Student: The target is a YCII-related domain-containing protein from Francisellaceae, possibly just one domain of it: MQIHIIDLHYLVEENEVAKIRPAHRDFLDIGYKEGVFLASGPKIPKTGGIILALGSIETIKKFIKKDPFYLHEIAKYSFKTFDAVKHADVLTNL

The starting nanobody is: QVQLVETGGGLVQPGGSLRLSCTASGFTDPILWSNWVRQAPGKGLEWLSSITYIGNKITYADSVKGRFTISRDNAKNTLYLQMNSLQPDDTAVYFCAREALGEGVGVELYWGQGTQVTVSS

Structure prediction before any mutation:
């Protein structure tokens, strides 16, 4: 099972990030409804965020182009994909 | 230029089976939540089944539960409906209705032209 790690690095200060965060969260909700997103949240320390996603990398990249953080250049995105050859049972039915 | 095309309809005897397909073409945005809907002669639209992009959530109307199976092949951009134990009451035009990402934070719903299913001796 391929899992995509989507790393967001903030390009702007927190006060600018906060203006767009509600729209970013609405975007994430579409991904959760569709089963595309598994989890997401701010990094520790809060230099950006992480999104974990399923599906083809081609579809994930098209999805990300609709993210308000992408459209408003709030963050720089990088992608790593791994094959989850071992995983917890909670992921078995995905 | 975007298009949903249903195929696989036709005439079948009671108790028979059909498999409908809905192929999407011309879409540049991901196709997400997908549905089968039917309209019997002289009646309104009846929702039948839905499937999410990953397929982690599948729902059915009570009228078809256990007889119909929705599935999708994302590599082929195709939605399927396997219909078993067909009865005369299943006679209808069958439509696929599929969401794709739209502008902003939202989705846009697209409809196919429909395919006729007739269950008759």
């Amino acid at each position: 099972m391929q899992i995509h790690i989507i790393d967001l690095h903030y390009l702007v200060e927190e006060n600018e990030v906060a203006k767009i965060r509600p729209a970013h969260r609405d975007f994430l909700d579409i991904g959760y409804k569709e089963g595309v997103f598994l989890a997401s949240g701010p990094k520790i320390p809060k230099t950006g965020g992480i999104i974990l996603a399923l599906g083809s990398i081609e579809t994930i990249k098209k999805f990300i182009k609709k993210d308000p953080f992408y459209l408003h250049e709030i963050a720089k995105y990088s992608f790593k994909t791994f094959d989850a050859v071992k995983h917890a049972d909670v992921l078995t039915n995905l | 230029q975007v298009q949903l095309v249903e195929t696989g309809g036709g005439l079948v005897q009671p108790g028979g089976s059909l498999r409908l397909s809905c192929t999407a073409s011309g879409f540049t945005d991901p196709i997400l939540w997908s549905n089968w809907v039917r309209q019997a002669p002289g009646k309104g639209l009846e929702w039948l089944s839905s499937i999410t992009y990953i397929g982690n959530k599948i729902t059915y109307a009570d009228s078809v539960k256990g007889r119909f199976t929705i599935s999708r092949d994302n590599a082929k951009n195709t939605l399927y409906l396997q219909m078993n134990s067909l009865q005369p009451d299943d006679t209808a035009v069958y439509f696929c209705a599929r969401e794709a990402l739209g502008e902003g934070v939202g989705v846009e719903l697209y409809w196919g032209q429909g395919t006729q299913v007739t269950v008759s001796s």

Where do they meet?

Tutor: The nanobody's three CDR loops cover helical target residues, including Phe27, Ile30, Glu34, Thr59, Phe63 and Lys66, and loop residues such as Gly35 and Val36. Numbering is sequential along each chain, with no antibody scheme. Every structure and binding outcome here is computed; nothing is measured.

Student: The first step is Y53S/I54H, in CDR2. What does it replace?

Tutor: Tyr53 lies against target Val36 and hydrogen-bonds to Thr59, while Ile54 touches target Gly35, Val36 and Leu54. Both make backbone hydrogen bonds to Glu34. The variant is far less likely to bind, by the model, and has no reliable pose. Polar replacements probably cover this hydrophobic patch poorly.

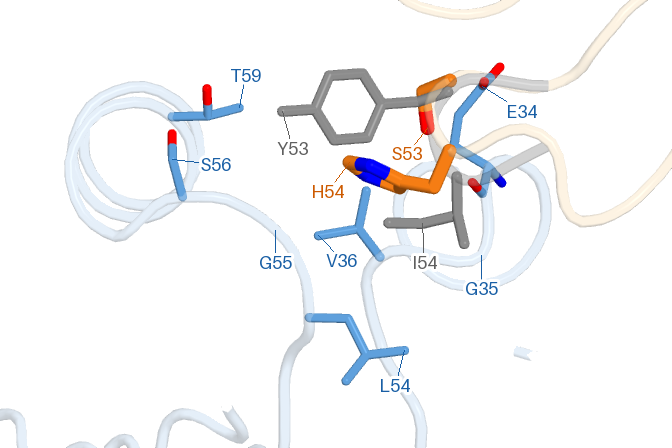
Y53S/I54H laid onto the earlier pose near target Glu34, Val36 and Thr59, with old side chains gray, new ones orange and target residues blue. These views use one predicted model apiece and draw its polar contacts as dashes; the text follows the consensus of the predictions, so the two can differ.

Student: What about T52Q/Y53K?

Tutor: Thr52 rests on target Glu34, and Tyr53 again gives up its ring. The model makes binding far less likely and cannot place the nanobody with confidence. A charge beside target Val36 may be costly, though the longer glutamine could also matter.

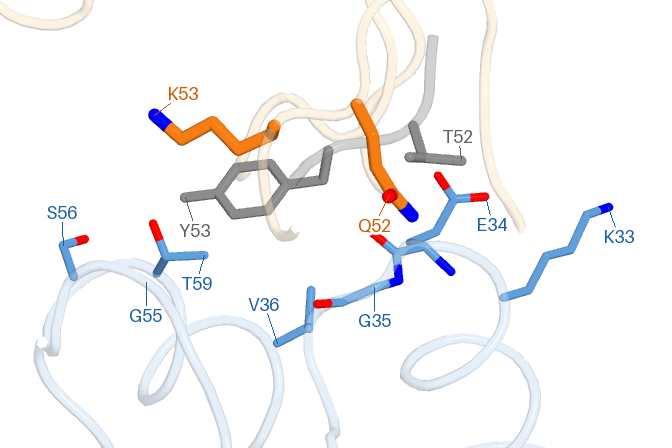
T52Q/Y53K beside target Glu34, Val36 and Thr59.

Student: And T52H/L101I?

Tutor: Besides Thr52, this changes CDR3's Leu101, which touches target Ile30, Phe63 and Lys66. Binding is predicted to be far less likely, so the start remains the running best. No dependable pose emerges. Histidine may crowd Glu34, or isoleucine's branch near the backbone may fit badly.

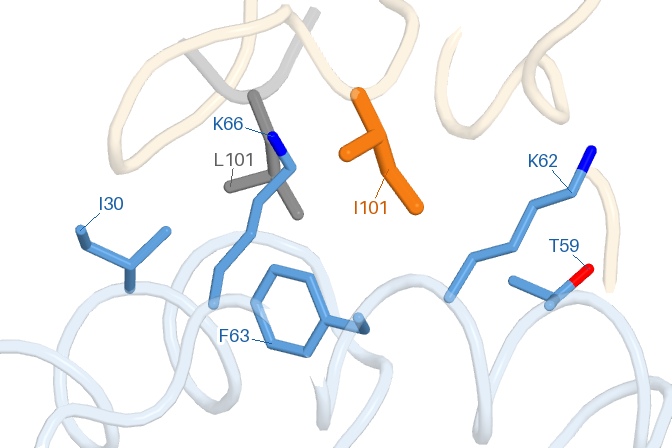
L101I near target Ile30, Phe63 and Lys66.

Student: What does L101F do alone?

Tutor: It replaces that same leucine against Ile30, Phe63 and Lys66. By the model, this design is far more likely to bind, and it becomes the running best. Phe101 keeps those partners and adds target Phe27, suggesting that the larger ring fills an aromatic hollow more completely. Binder Gly102 gains a backbone hydrogen bond to Lys66, while binder Thr28 loses one to Lys62.

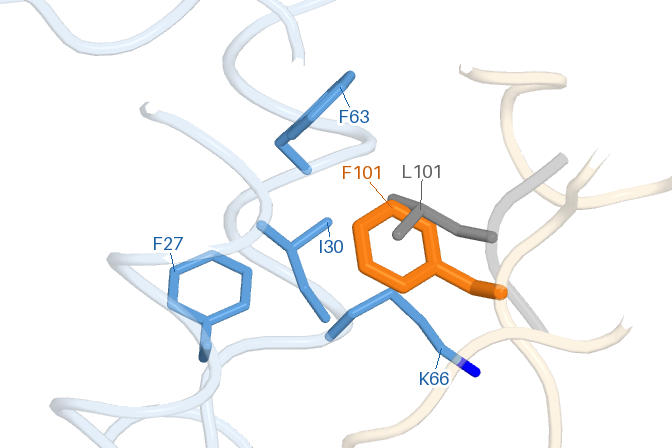
L101F among target Phe27, Ile30, Phe63 and Lys66.

Student: With Phe101 carried forward, what about E99Y?

Tutor: Binder Glu99 forms a salt bridge with target Lys33 but also sits near the negative Glu34. The variant is about as likely to bind, by the model, and is not kept. Tyr99 finds no lasting contact, so losing an attraction and a repulsion together may roughly cancel.

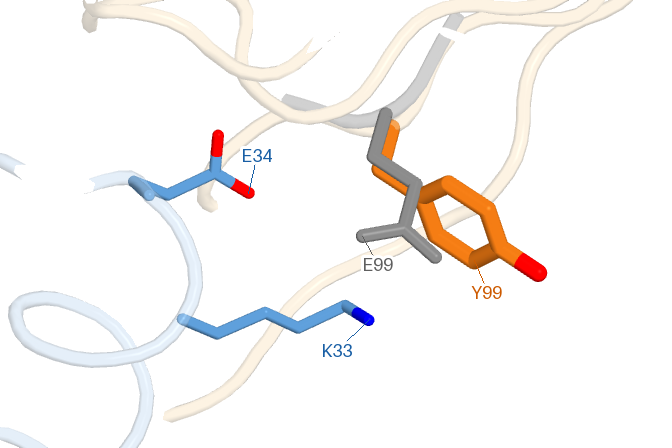
E99Y near target Lys33 and Glu34.

Student: How does Y53R/V105R fare?

Tutor: Tyr53 covers target Glu34, Val36 and Thr59, and CDR3's Val105 touches target Pro68. The pair is far less likely to bind, by the model, with no trustworthy pose. Long, charged arginines probably suit these packing roles poorly, though their effects cannot be separated.

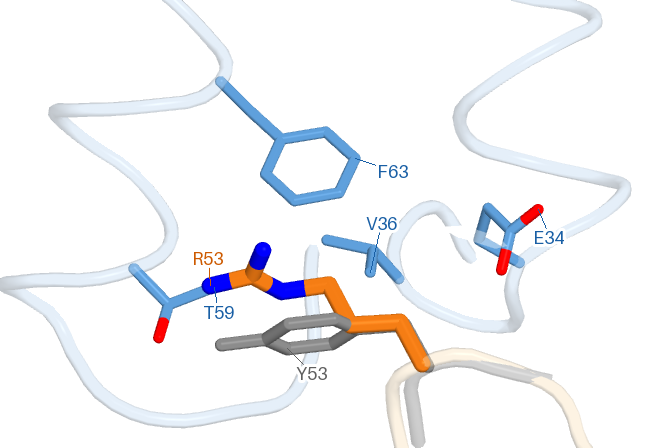
Y53R laid onto the earlier pose, by target Glu34, Val36, Thr59 and Phe63.

Student: The next step is W33R/T52Y.

Tutor: CDR1's Trp33 leans on target Lys33 and makes a backbone hydrogen bond to Glu34, which Thr52 also touches. Binding becomes far less likely in the model, and the placement is uncertain. Glutamine, histidine and tyrosine at 52 all appear in poor variants, hinting at limited room, but each comes with another mutation.

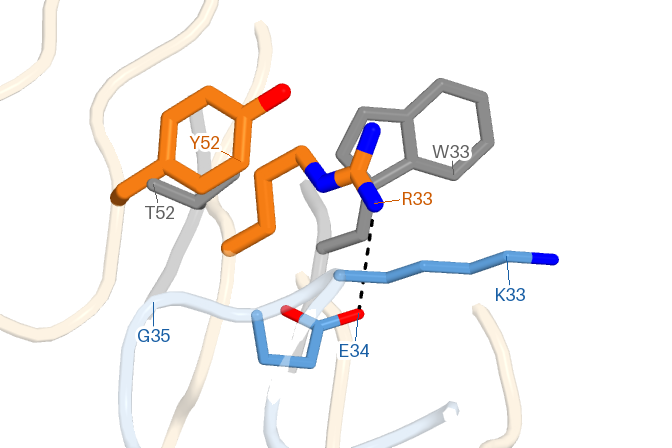
W33R/T52Y beside target Lys33, Glu34 and Gly35.

Student: What happens with P30D/F101L?

Tutor: CDR1's Pro30 touches target Lys62 and Phe63, and Phe101 occupies the hollow by Phe27. The model finds this variant far less likely to bind and gives no firm pose. Returning to leucine presumably surrenders the ring's benefit, and aspartate may add a penalty by removing proline's rigidity and nonpolar surface.

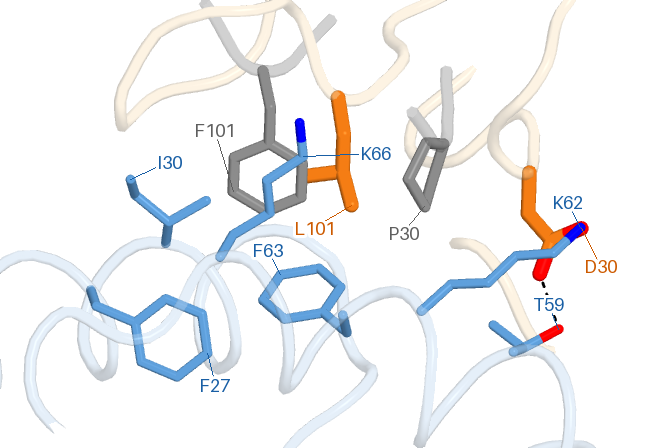
P30D/F101L near target Phe27, Lys62, Phe63 and Lys66.

Student: And P30W/F101Y, at the same positions?

Tutor: Both outgoing residues touch target Phe63. Again, binding is far less likely by the model, with no reliable contacts to inspect. Tryptophan may be too bulky for proline's place, or tyrosine may bury its hydroxyl without a hydrogen-bonding partner.

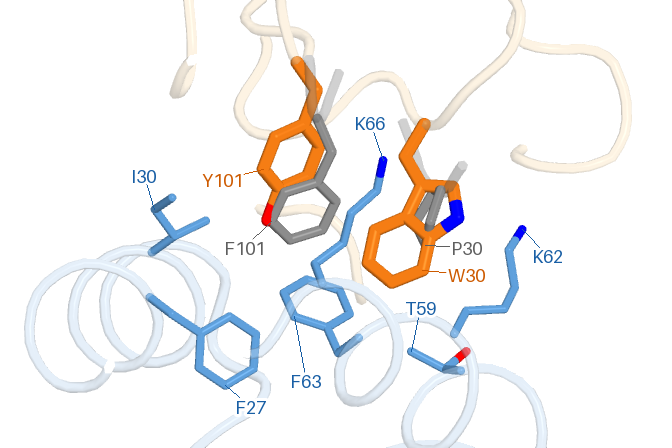
P30W/F101Y near target Phe27, Ile30, Lys62 and Phe63.

Student: What about L32K?

Tutor: Leu32, in CDR1, lies against target Glu34 and Phe63. This mutation alone makes the nanobody far less likely to bind, by the model, and leaves its pose unresolved. Lysine might look like a partner for Glu34, but the position seems to need nonpolar packing against Phe63.

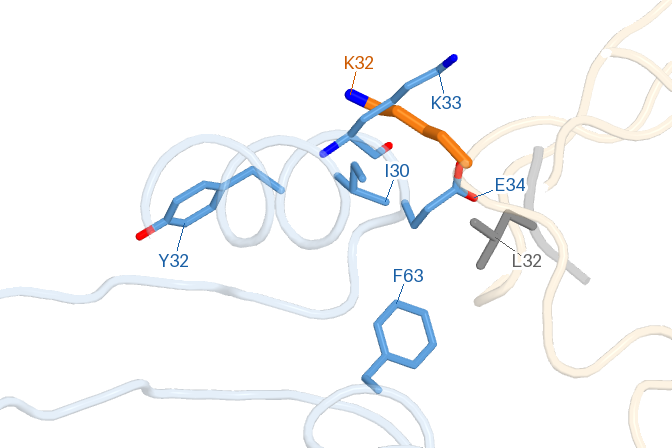
L32K laid onto the earlier pose, near target Ile30, Glu34 and Phe63.

Student: How about V107T?

Tutor: CDR3's Val107 touches target Ile30. The modelled likelihood of binding is essentially unchanged, so valine stays. Thr107 keeps the contact, probably because it has nearly the same shape and the site can accommodate a hydroxyl.

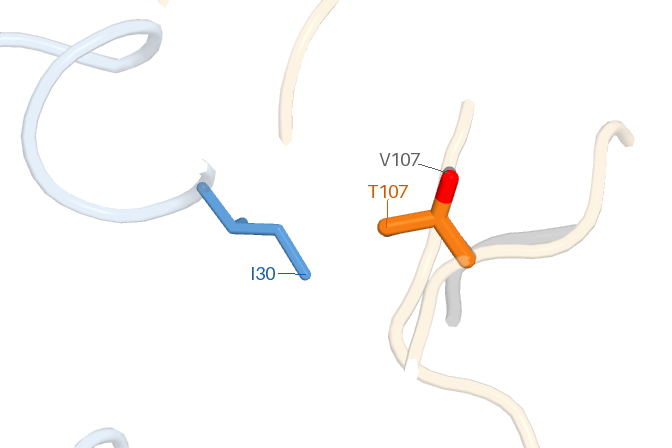
V107T beside target Ile30.

Student: What does Y53L/F101L do?

Tutor: It removes Tyr53's ring from target Glu34, Val36 and Thr59, and Phe101's from the hollow. By the model, the variant is about as likely to bind as the running best, which stands. Leu53 loses the hydrogen bond to Thr59 but reaches Phe63, while Leu101 lacks the Ile30 contact. Since leucine at 101 is otherwise much poorer than phenylalanine, Leu53 plausibly compensates.

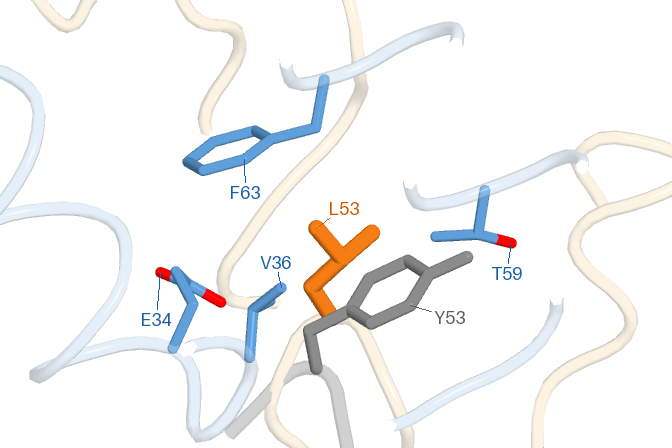
Y53L among target Glu34, Val36, Thr59 and Phe63.

Student: And W33Y/T52S?

Tutor: Trp33 touches target Lys33, and both old residues engage Glu34. The model sees binding as about equally likely, so neither mutation is kept. Tyr33 and Ser52 preserve those contacts, suggesting that somewhat smaller side chains suffice. Elsewhere, binder Lys57 gains a hydrogen bond to target Tyr32's backbone, and Gly102 loses its bond to Lys66.

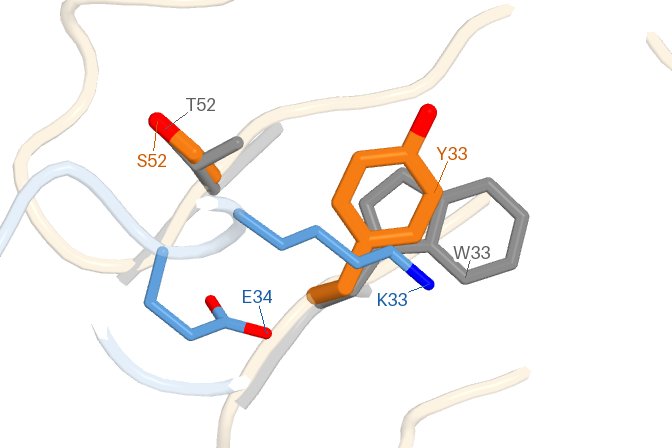
W33Y/T52S beside target Lys33 and Glu34.

Student: What comes of Y53F/F101Y?

Tutor: Tyr53 hydrogen-bonds to target Thr59, while Phe101 sits among Phe27, Ile30 and Phe63. Moving a hydroxyl from one ring to the other makes binding far less likely, by the model, and no convincing pose results. Leu53 manages without the Thr59 bond, so suspicion falls on Tyr101, although no step isolates it.

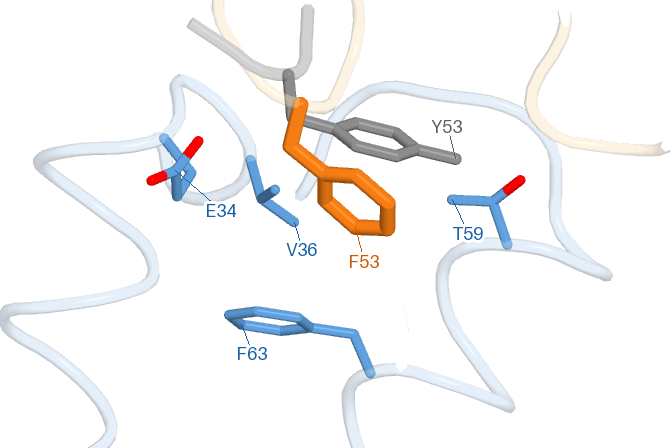
Y53F near target Glu34, Val36, Thr59 and Phe63.

Student: What about L32G?

Tutor: This strips away the side chain touching target Glu34 and Phe63. The design is far less likely to bind, by the model, and cannot be placed reliably. Glycine may also loosen the loop, but together with L32K it suggests that leucine's hydrophobic bulk matters.

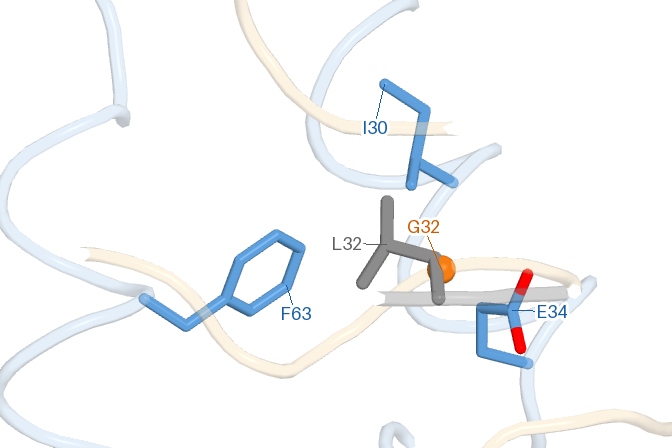
L32G near target Ile30, Glu34 and Phe63.

Student: How does W33K/Y53L fare?

Tutor: Trp33 rests on target Lys33, and Tyr53 on Glu34, Val36 and Thr59. By the model, the variant is more likely to bind, and it becomes the running best. Both new residues keep backbone hydrogen bonds to Glu34. Leu53 trades Val36 for Phe63, and the binder's Lys33 gives up tryptophan's packing. Binder Asn56 now touches target Leu94 and hydrogen-bonds to Gly35's backbone, while binder Ile54 and Gly102 lose backbone bonds. A benefit from Leu53 would fit Y53L/F101L, but the credit belongs to the pair.

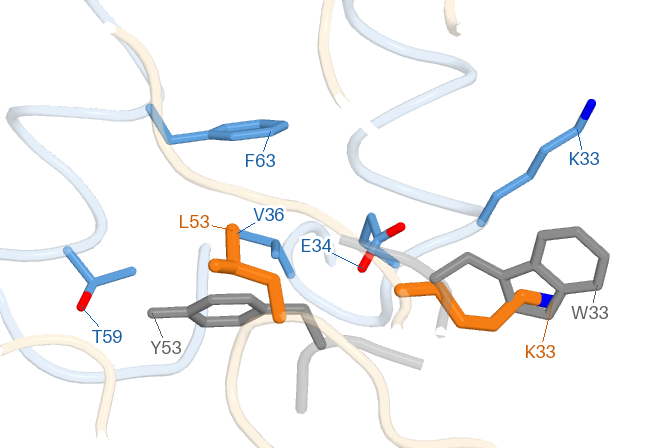
W33K/Y53L with target Lys33, Glu34, Thr59 and Phe63.

Student: On that design, what does I31L/T52S do?

Tutor: CDR1's Ile31 has no persistent target contact, and Thr52 touches Glu34. Binding is more likely, by the model, so both mutations are kept. Leu31 still makes no stable contact, and Ser52 still touches Glu34, so their own contacts do not explain the gain. The loops may settle differently: Leu53 regains target Val36, and binder Lys57 reaches Gly35 and hydrogen-bonds to Tyr32's backbone.

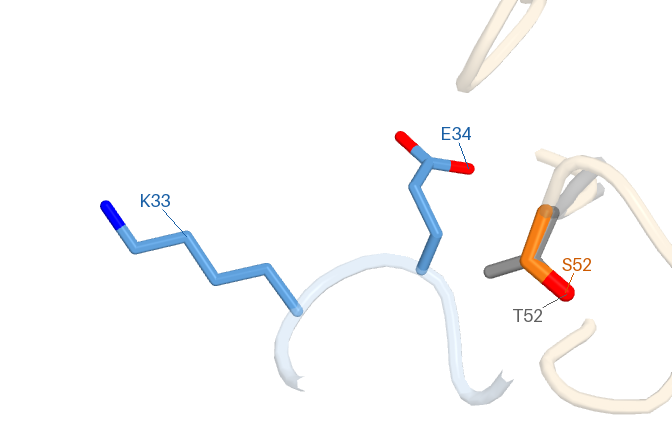
T52S beside target Lys33 and Glu34.

Student: Which design is best overall?

Tutor: The one carrying I31L/W33K/T52S/Y53L/L101F, which has a confidently predicted interface and is far more likely to bind than the start, by the model. Its sequence is: QVQLVETGGGLVQPGGSLRLSCTASGFTDPLLKSNWVRQAPGKGLEWLSSISLIGNKITYADSVKGRFTISRDNAKNTLYLQMNSLQPDDTAVYFCAREAFGEGVGVELYWGQGTQVTVSS

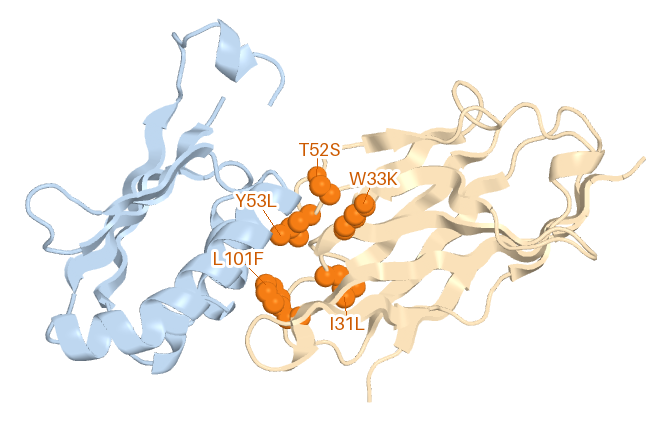
The whole final complex, with the target pale blue, the binder pale orange and side chains that differ from the start as orange spheres.

Student: So what does this target want from a binder?

Tutor: The predictions favor hydrophobic side chains gathered around target Phe63. The clearest case is phenylalanine at binder position 101, which also reaches Phe27 and Ile30. Leucines at 32 and 53 join it, while binder Ile54 covers the target loops around Val36, and Pro30 and Val105 extend the packing.

Around that core, the favored design has a salt bridge from binder Asp29 to target Lys66, backbone hydrogen bonds from positions 33 and 53 to Glu34, and bonds from Asn56 and Lys57 to the target's backbone. Position 52 appears to suit a small residue such as serine or threonine, whereas 33, 99 and 107 tolerate some change.

The predictions argue against lysine or glycine at 32. With less certainty, because those mutations come in pairs, they also disfavor bulk at 52, serine or positive charge at 53, tyrosine at 101 and replacing Pro30.